Scientist: The target is inositol monophosphatase from Pseudomonadota: MSTTGSQPSQSSEPTQLLHLVFGGELTSLEGITFRDLSKLDIVGIFPDYASAAMAWKAKAQQTVDSALTRYFIVHLHKLLQP

The starting antibody Fv, its heavy chain (HC) and light chain (LC) each numbered sequentially, is: VH: DVQLQESGPSLVKPSQTLSLTCSVTGDSIKSDNWSWIRKFPGNRLEYMGYVSSKGKAKYNPSLKSRISITRDTSKNQYYLDLNSVTTEDTATYYCANFFLDYWGQGTLVTVSA VL: DIVLTQSPATLSVTPGNSVSLSCRASQSVGRFLHWYQQKSHESPRLLIKFASELESGIPSRFSGSGSGTDFTLSINSVETEDFGMYFCQQDLGNLYTFGGGTKLEIK

Structure prediction before any mutation:
């Protein structure tokens, strides 16, 4: 089902490719295990890779001095199943 | 439209300090992090380190006793100083942003007696 | 230190054929692995970020795959402008490392 409301358009509307950006402090750089799941930073869900990448870059730059803090882009659009 | 340009000497004698400047145009360096990379003869790339938006620097451990990366936000420039150079420091030196998607043209520095 | 090992060191190919370039990390880097092209007398150019995300403006004949320790850059139907050096780079840590490079040359 389309989420474009009552007037869906296929000819000029960009396809939504949902991307999640989130991050937090890892226990080490040798894996992807977070120190505290309650402190994950859920940055947002974005309609395309470009907007997700901008959000990711902003967070990564902001936290560069925290050696164990890492942010990720998840391709949610590839994981959604009816 | 961000552009980076390296400048400095092309020839440095052993035991001297190699000093390079990166001039950034099209955006302010104040809120971003900035990198130095070098490419040796034989095409090996080495990340040298960065200076952060807060003026702190982190260095490749292989260089930590010899390297300094600083910035001057009023000139929109950042700098590389590499002390006590040897012929093994002969390389093309690049400035780049932190994520390495914008690079300068590179400047070849030869260390030779 | 995260060591990135690229193979082969040199790859000779006839234009129109497809190739794959390998990068292996000494420890898991997740998807924090990026690919660069460098032609003679040019600066490195970002091709692929996060193992598989094509950079804007890069032709779709380039693709990347892998996660963890084993990564592949693929070029479908190599064109003459594709010859040059290819490097992988990891940024899991704040002090990045590069692979030793693969030279792609005309057969």
């Amino acid at each position: 089902m389309s989420t474009t409301g009552s007037q869906p358009s296929q000819s000029s509307e960009p396809t939504q490719l949902l991307h999640l950006v989130f991050g937090g402090e890892l226990t080490s750089l040798e894996g992807i295990t977070f120190r505290d799941l309650s402190k994950l930073d859920i940055v947002g869900i974005f309609p395309d890779y470009a907007s997700a990448a901008m959000a990711w870059k902003a967070k990564a730059q902001q936290t560069v001095d925290s050696a164990l803090t890492r942010y990720f882009i998840v391709h949610l659009h590839k994981l959604l199943q009816p | 439209d961000v552009q980076l340009q390296e400048s400095g000497p092309s020839l440095v004698k052993p035991s001297q300090t190699l000093s390079l400047t990166c001039s950034v145009t099209g955006d302010s360096i104040k809120s971003d992090n900035w990198s130095w990379i070098r490419k040796f003869p034989g095409n090996r790339l080495e990340y040298m380190g960065y200076v952060s938006s807060k003026g702190k620097a982190k260095y490749n451990p292989s260089l930590k006793s010899r390297i300094s990366i600083t910035r001057d936000t009023s000139k929109n420039q950042y700098y590389l100083d590499l002390n006590s150079v040897t012929t093994e420091d002969t390389a093309t030196y690049y400035c780049a942003n932190f994520f390495l998607d914008y690079w300068g043209q590179g400047t070849l520095v030869t260390v030779s007696a | 230190d995260i060591v990135l090992t690229q193979s082969p060191a040199t790859l000779s190919v006839t234009p129109g054929n497809s190739v794959s370039l390998s990068c292996r990390a000494s420890q898991s880097v997740g998807r924090f692995l990026h690919w660069y092209q460098q032609k003679s007398h040019e600066s490195p150019r970002l091709l692929i970020k996060f193992a598989s995300e094509l950079e804007s403006g890069i032709p779709s004949r380039f693709s990347g795959s892998g996660s963890g320790t084993d990564f592949t850059l693929s070029i479908n139907s190599v064109e003459t402008e594709d010859f040059g050096m290819y490097f992988c780079q990891q940024d899991l840590g704040n002090l990045y490392t590069f692979g030793g490079g693969t030279k792609l040359e005309i057969k």

Colleague: Every structure and binding effect here is predicted, and none is measured.

Scientist: What does HC F98L do, in CDR-H3?

Colleague: It scores about level with the starting design, which stays as our template, the best design so far. The leucine rests against target V64, a hydrophobic pairing. The starting design has no reliable placement on the target, so there is no phenylalanine contact to compare.

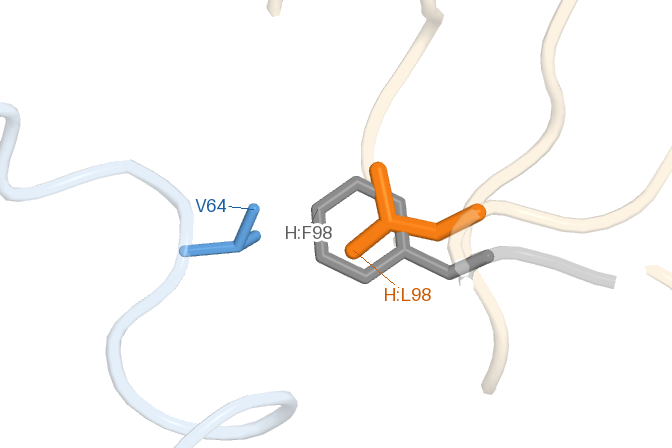
HC F98L beside target V64, with the old side chain gray, the new one orange and the target blue. Here and below, any dashes link polar atoms that lie close in one sampled model; the text goes by what most predictions agree on, which may be fewer bonds.

Scientist: How about HC Y50E with LC G30E/K49R?

Colleague: Computed binding goes down. The mutant adds acids to CDR-H2 and CDR-L1 and exchanges one basic framework residue for another. Neither it nor the template docks convincingly, so contacts cannot explain the drop.

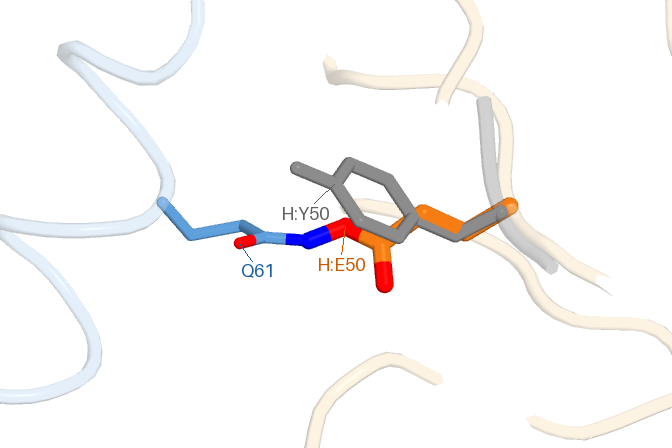
HC Y50E near target Q61, with the old binder laid onto the new pose.

Scientist: And HC D32F/Y50K with LC N94K?

Colleague: That scores below the template. CDR-H1 trades an acid for an aromatic ring, while CDR-H2 and CDR-L3 each gain a lysine. The binding geometry remains uncertain, and no single mutation can be blamed.

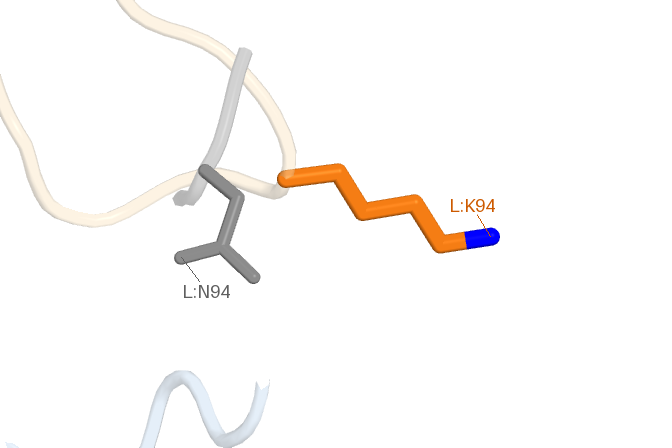
LC N94K, with the old binder superimposed on the new pose.

Scientist: What happens with HC Y50N/F98Y and LC K49Y?

Colleague: The combination is predicted to destabilize the complex. It removes a ring from CDR-H2 and puts tyrosines in CDR-H3 and the LC framework. Again there is no dependable pose from which to read a cause.

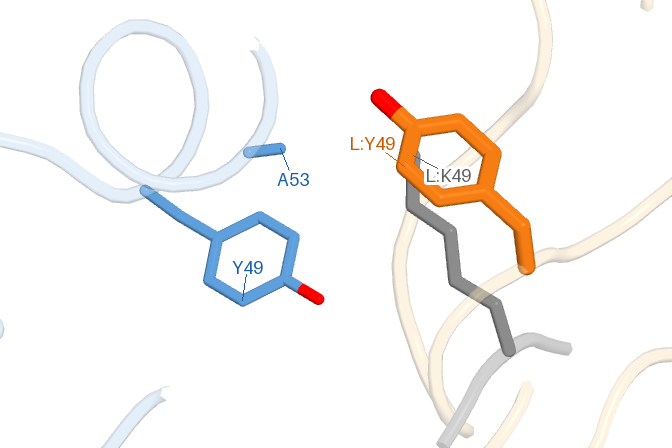
LC K49Y near target Y49 and A53.

Scientist: What about LC R31Y/E53T/N94K, one mutation in each LC loop?

Colleague: Computed binding goes up, and this mutant becomes the template. A credible pose now emerges, with LC Y31 against target F72 and LC T53 against target Y49. LC K94 hydrogen-bonds to the backbone of target T63, S66 and T69. Backbone carbonyls suit a lysine's ammonium group, which may offset the nearby positive charge of target R70. The credit is shared, though, and N94K also appears in an earlier mutant that scores lower.

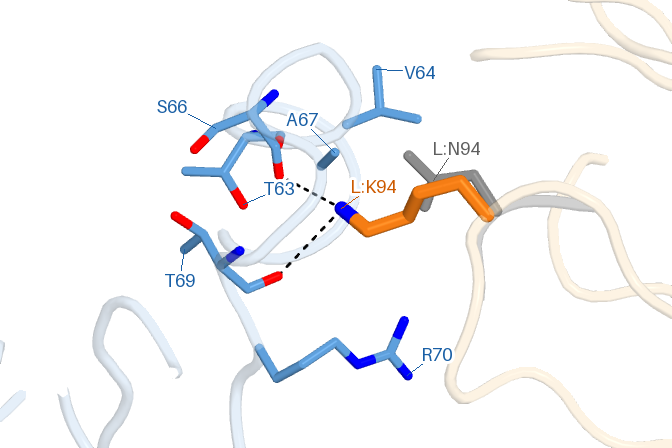
LC N94K among target T63, V64, S66, A67, T69 and R70.

Scientist: On that template, what does HC D101E with LC G30I give?

Colleague: It scores far above the template, and both mutations are carried forward. The glycine at LC 30 has no lasting contact, whereas isoleucine nestles against target I32 and F72. LC F32 also gains contact with target W56. HC 101 forms a salt bridge to target K57 with either acid. The added hydrophobic burial is a plausible cause, but the longer glutamate may contribute too.

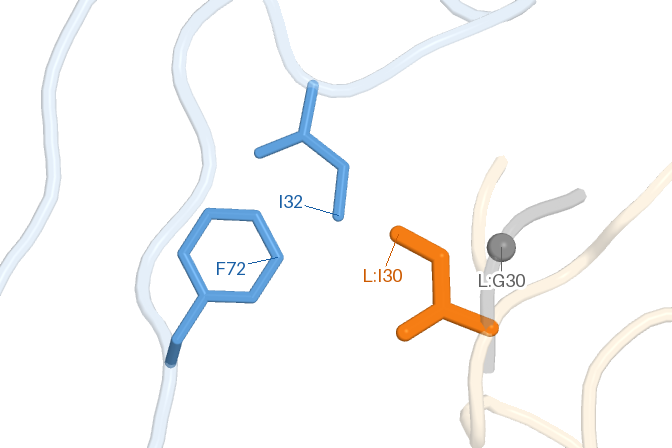
LC G30I with target I32 and F72.

Scientist: What does HC S52G do by itself?

Colleague: It is predicted to destabilize the complex, so serine stays. Glycine lacks the hydroxyl that hydrogen-bonds to target D65. The neighbours suffer too: HC N33 and Y50 lose their bonds to the backbone of target Q61 and V64, and HC K56 comes off target D65. This small CDR-H2 residue seems to steady a wider polar network.

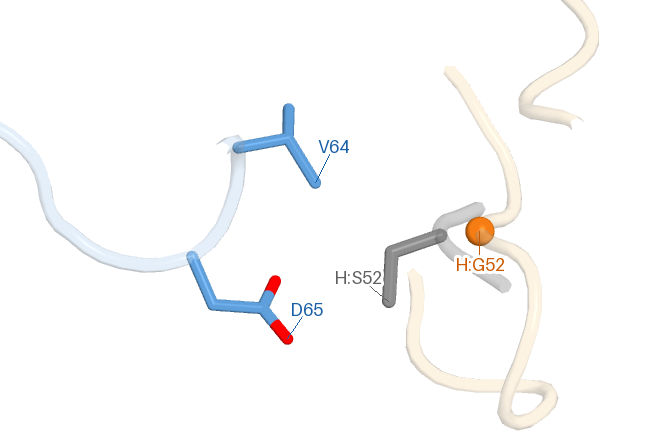
HC S52G beside target V64 and D65.

Scientist: And LC Y31V/K94R?

Colleague: Computed binding is essentially unchanged, and the template stands. Arginine makes the same bonds as lysine to the backbone of target T63, V64, S66 and T69, suggesting that either long cation fits. Valine gives up the tyrosine's bond to the backbone of target I73, and HC Y50 loses its bond to target V64, with no evident net cost.

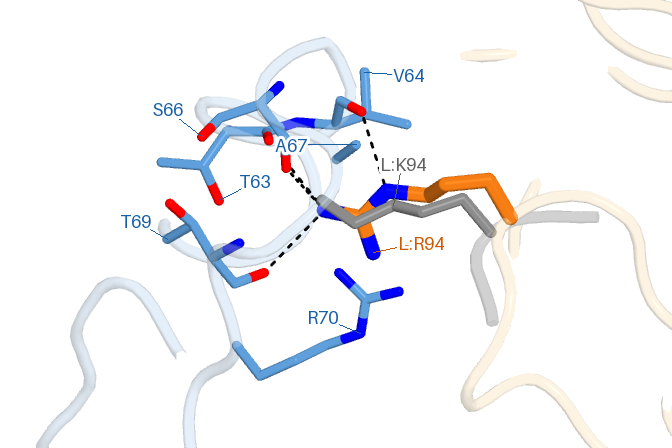
LC K94R among target T63, V64, S66, A67, T69 and R70.

Scientist: How does HC F98H with LC S28R fare?

Colleague: It scores on a par with the template and is not kept. Histidine retains the phenylalanine's contact with target V64 and adds target Q61. LC 28 only grazes target L29 as either serine or arginine, while LC L92 newly leans on that residue. Extra contacts alone need not raise predicted affinity.

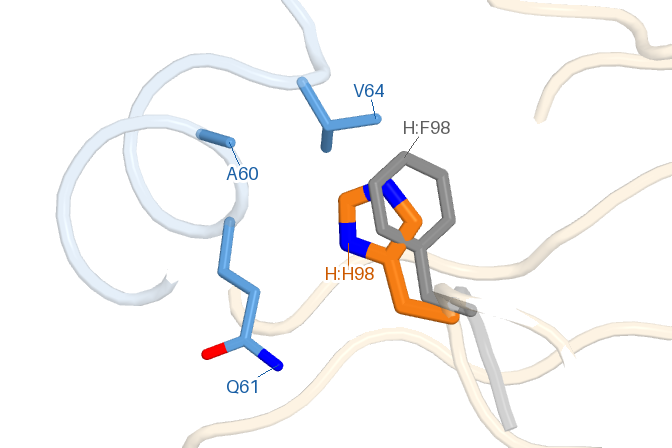
HC F98H with target A60, Q61 and V64.

Scientist: What comes of HC S52Q with LC T53Q/D91T?

Colleague: Computed binding goes down. HC Q52 still hydrogen-bonds to target D65 and now touches target V64, and HC K56 gains a salt bridge to D65. However, HC N33 and Y50 lose their bonds to the target backbone, and N33 leaves V64, perhaps crowded by the longer glutamine. LC 53 stays against target Y49, while LC 91 loses a faint contact with target R70. Those mutations could also matter.

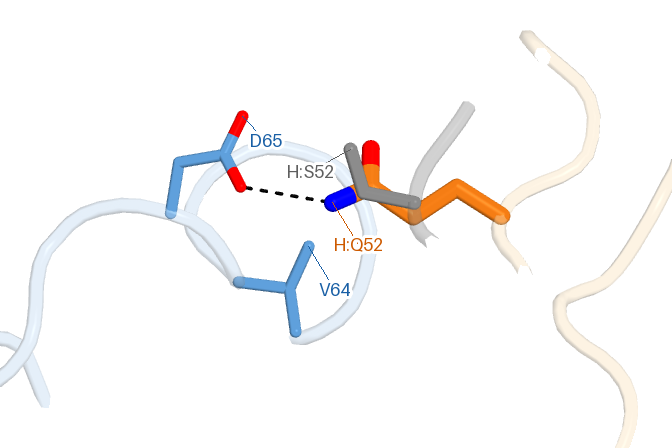
HC S52Q beside target V64 and D65.

Scientist: What about LC G93D alone?

Colleague: It is predicted to be roughly neutral, so the template keeps glycine. Either residue merely brushes target L29 and R70. Elsewhere, HC N33 loses contact with target V64, and HC Y50 and LC K94 lose bonds to the backbone of target V64 and T63, respectively, without an apparent penalty.

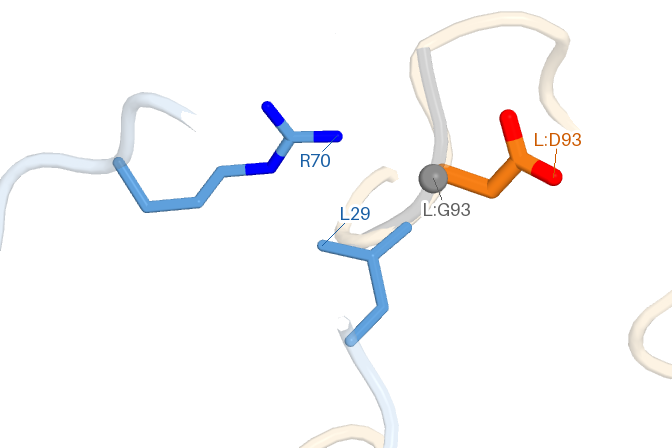
LC G93D near target L29 and R70.

Scientist: And HC Y50Q/F99L with LC Y31I?

Colleague: That scores far below the template, and the mutant no longer docks reliably. Three aromatic residues go at once. In the template, HC F99 lies across target W56, K57, A60 and Q61 on a helix, HC Y50 touches target V64 and bonds to its backbone, and LC Y31 bonds to the backbone of target I73. Since an earlier mutant tolerates valine at LC 31, the HC mutations are the likelier causes.

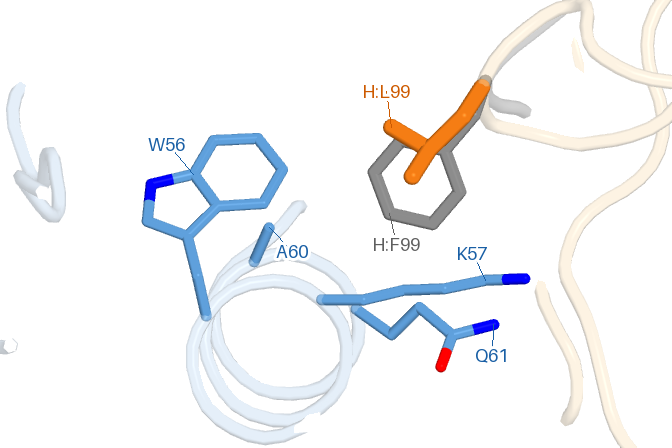
HC F99L with target W56, K57, A60 and Q61.

Scientist: What does HC K56G/F99H with LC Y31N do?

Colleague: Computed binding goes down sharply. HC H99 still meets target W56 and K57 but loses A60 and Q61, so the smaller, more polar ring seems a poorer cover for the helix. HC G56 and LC N31 lose their hold on target D65 and I73, and the hydrogen bonds from HC N33, Y50 and S52 vanish. HC E101 gains packing against target K57, evidently too little to compensate.

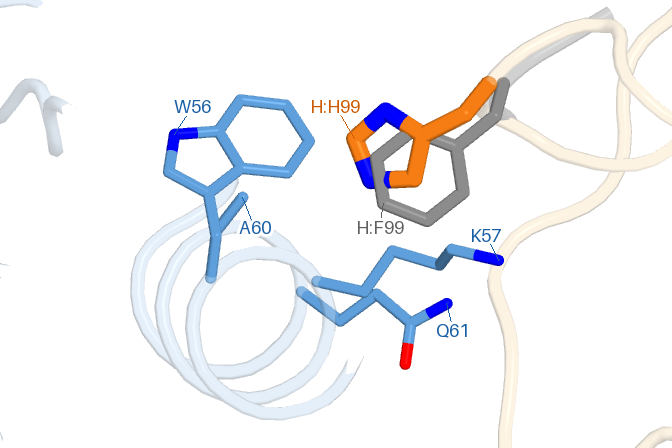
HC F99H with target W56, K57, A60 and Q61.

Scientist: How about HC S31D with LC L92F/Y96K?

Colleague: This mutant is predicted to stabilize the complex and becomes the template. Leucine at LC 92 offers a backbone hydrogen bond to target R70. Phenylalanine keeps that and settles among target L26, L29, R70 and F72, a largely hydrophobic patch suited to a broad ring. LC G93 gains a backbone bond to target R70 and LC K94 reaches target L29, although K94 loses its bonds to target T63 and V64, and LC I30 leaves target F72. HC 31 and LC 96 make no stable contact before or after, so L92F is the probable driver, though it is not isolated.

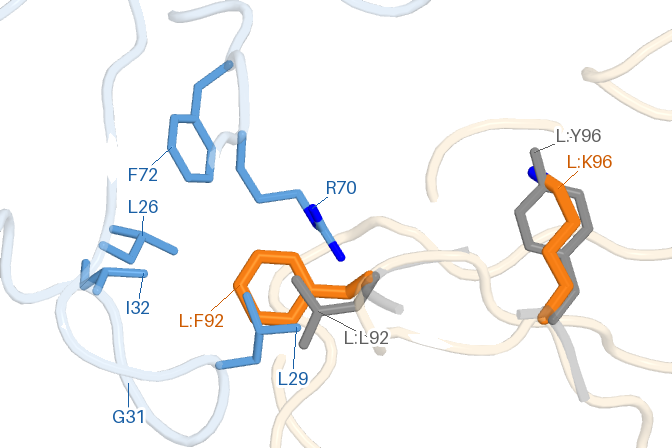
LC L92F/Y96K with target L26, L29, G31, I32, R70 and F72.

Scientist: What happens with HC K56H and LC G93W?

Colleague: The pair scores below the template. Histidine stays against target D65 and adds a hydrogen bond. Tryptophan reaches target L29 and E30 but gives up the glycine's backbone bond to target R70. LC Q27 and K94 both lose target L29, and HC N33 loses target V64. The bulky indole may displace useful neighbours, but its effect cannot be separated from the histidine's.

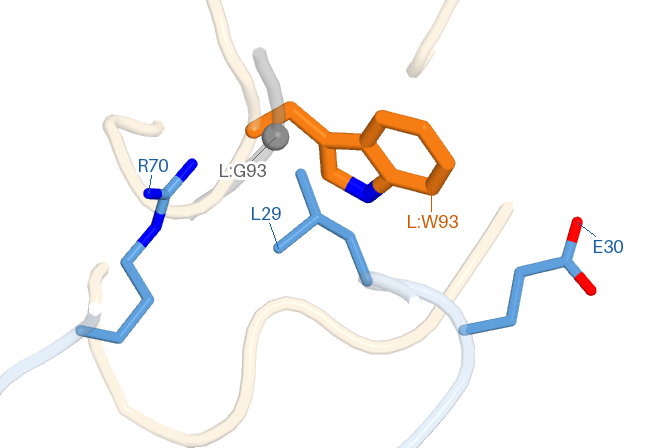
LC G93W near target L29, E30 and R70.

Scientist: And HC F99A with LC F32L?

Colleague: They are predicted to destabilize the complex severely, and no trustworthy pose remains. In the template, both rings touch target W56, with HC F99 extending along the helix and LC F32 reaching target F72. Shrinking both probably hollows out the hydrophobic centre of the interface, though their separate costs are unknown.

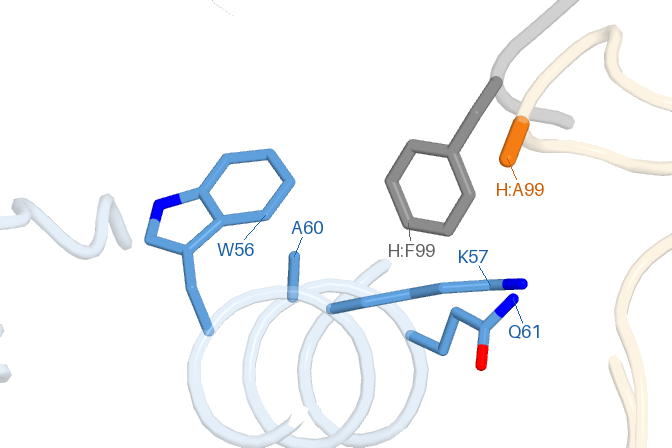
HC F99A with target W56, K57, A60 and Q61.

Scientist: What about HC S52G with LC I30N/F92L?

Colleague: Computed binding goes down a long way. LC L92 keeps target L29 and R70 but misses L26 and F72, and the polar LC N30 only skims target I32, where isoleucine packs. HC S52G, already unfavourable alone, again removes the bond to target D65. HC N33, HC Y50 and LC Q27 also lose contacts, while LC Y31 gains one with target F72. Both chains seem to lose grip.

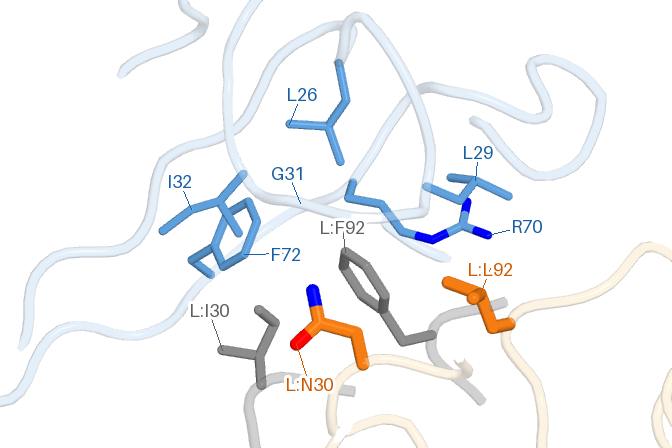
LC I30N/F92L with target L26, L29, G31, I32, R70 and F72.

Scientist: What does LC G93D do on the current template?

Colleague: It scores above the template and is kept. Aspartate lies against target L29, while the glycine's backbone bond to target R70 is lost. LC K94 leaves L29 and regains its bonds to the backbone of target T63 and V64, and LC I30 returns to target F72. The same mutation is neutral before HC S31D and LC L92F/Y96K, so its value depends on context. It may help the altered CDR-L3 seat its lysine.

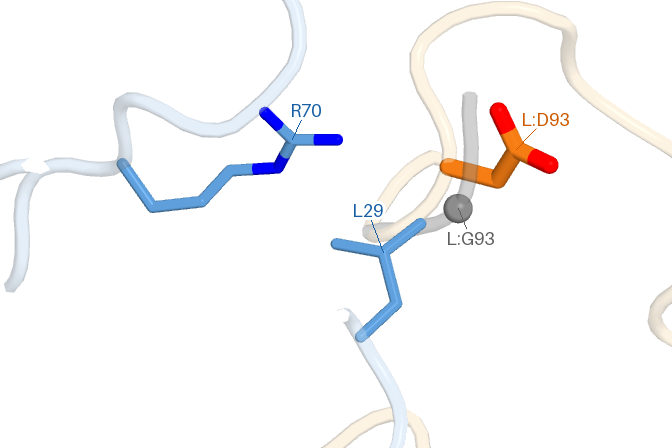
LC G93D beside target L29 and R70.

Scientist: Which design comes out best overall?

Colleague: That one, which carries HC S31D/D101E and LC G30I/R31Y/E53T/L92F/G93D/N94K/Y96K. It scores far above the start and has a confidently predicted interface. Its sequence is: VH: DVQLQESGPSLVKPSQTLSLTCSVTGDSIKDDNWSWIRKFPGNRLEYMGYVSSKGKAKYNPSLKSRISITRDTSKNQYYLDLNSVTTEDTATYYCANFFLEYWGQGTLVTVSA VL: DIVLTQSPATLSVTPGNSVSLSCRASQSVIYFLHWYQQKSHESPRLLIKFASTLESGIPSRFSGSGSGTDFTLSINSVETEDFGMYFCQQDFDKLKTFGGGTKLEIK

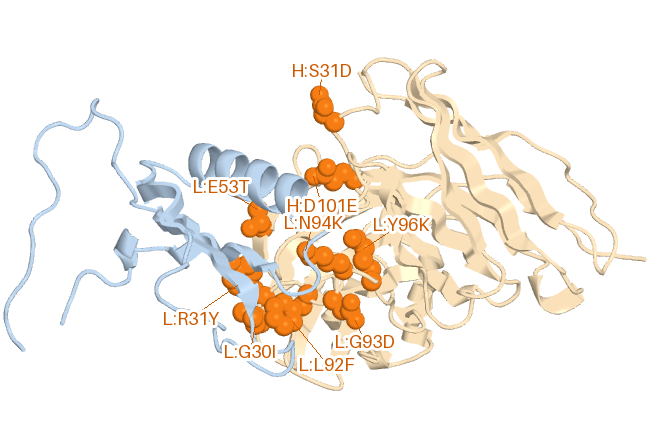
The whole final complex, with the target pale blue, the binder pale orange and side chains that differ from the start as orange spheres.

Scientist: So what does this target want from a binder?

Colleague: The predictions favour large hydrophobic side chains over its exposed nonpolar surface: HC F99 along the helix from target W56 to Q61, LC F32 between target W56 and F72, LC I30 on target I32 and F72, and LC F92 in the patch around target L26 and L29. Most of that evidence comes from combined mutations.

Around this core, they favour a long cation at LC 94 for the target backbone between T63 and T69, an acid at HC 101 for target K57, and serine at HC 52 for target D65, supported by HC N33 and Y50. Aspartate at LC 93 helps only in the later template, while HC 98 and LC 31 appear to tolerate some substitution.

The predictions argue against glycine at HC 52, against shrinking several interface rings together and, less certainly, against extra bulk at HC 52 or LC 93, where new contacts come with the loss of existing hydrogen bonds.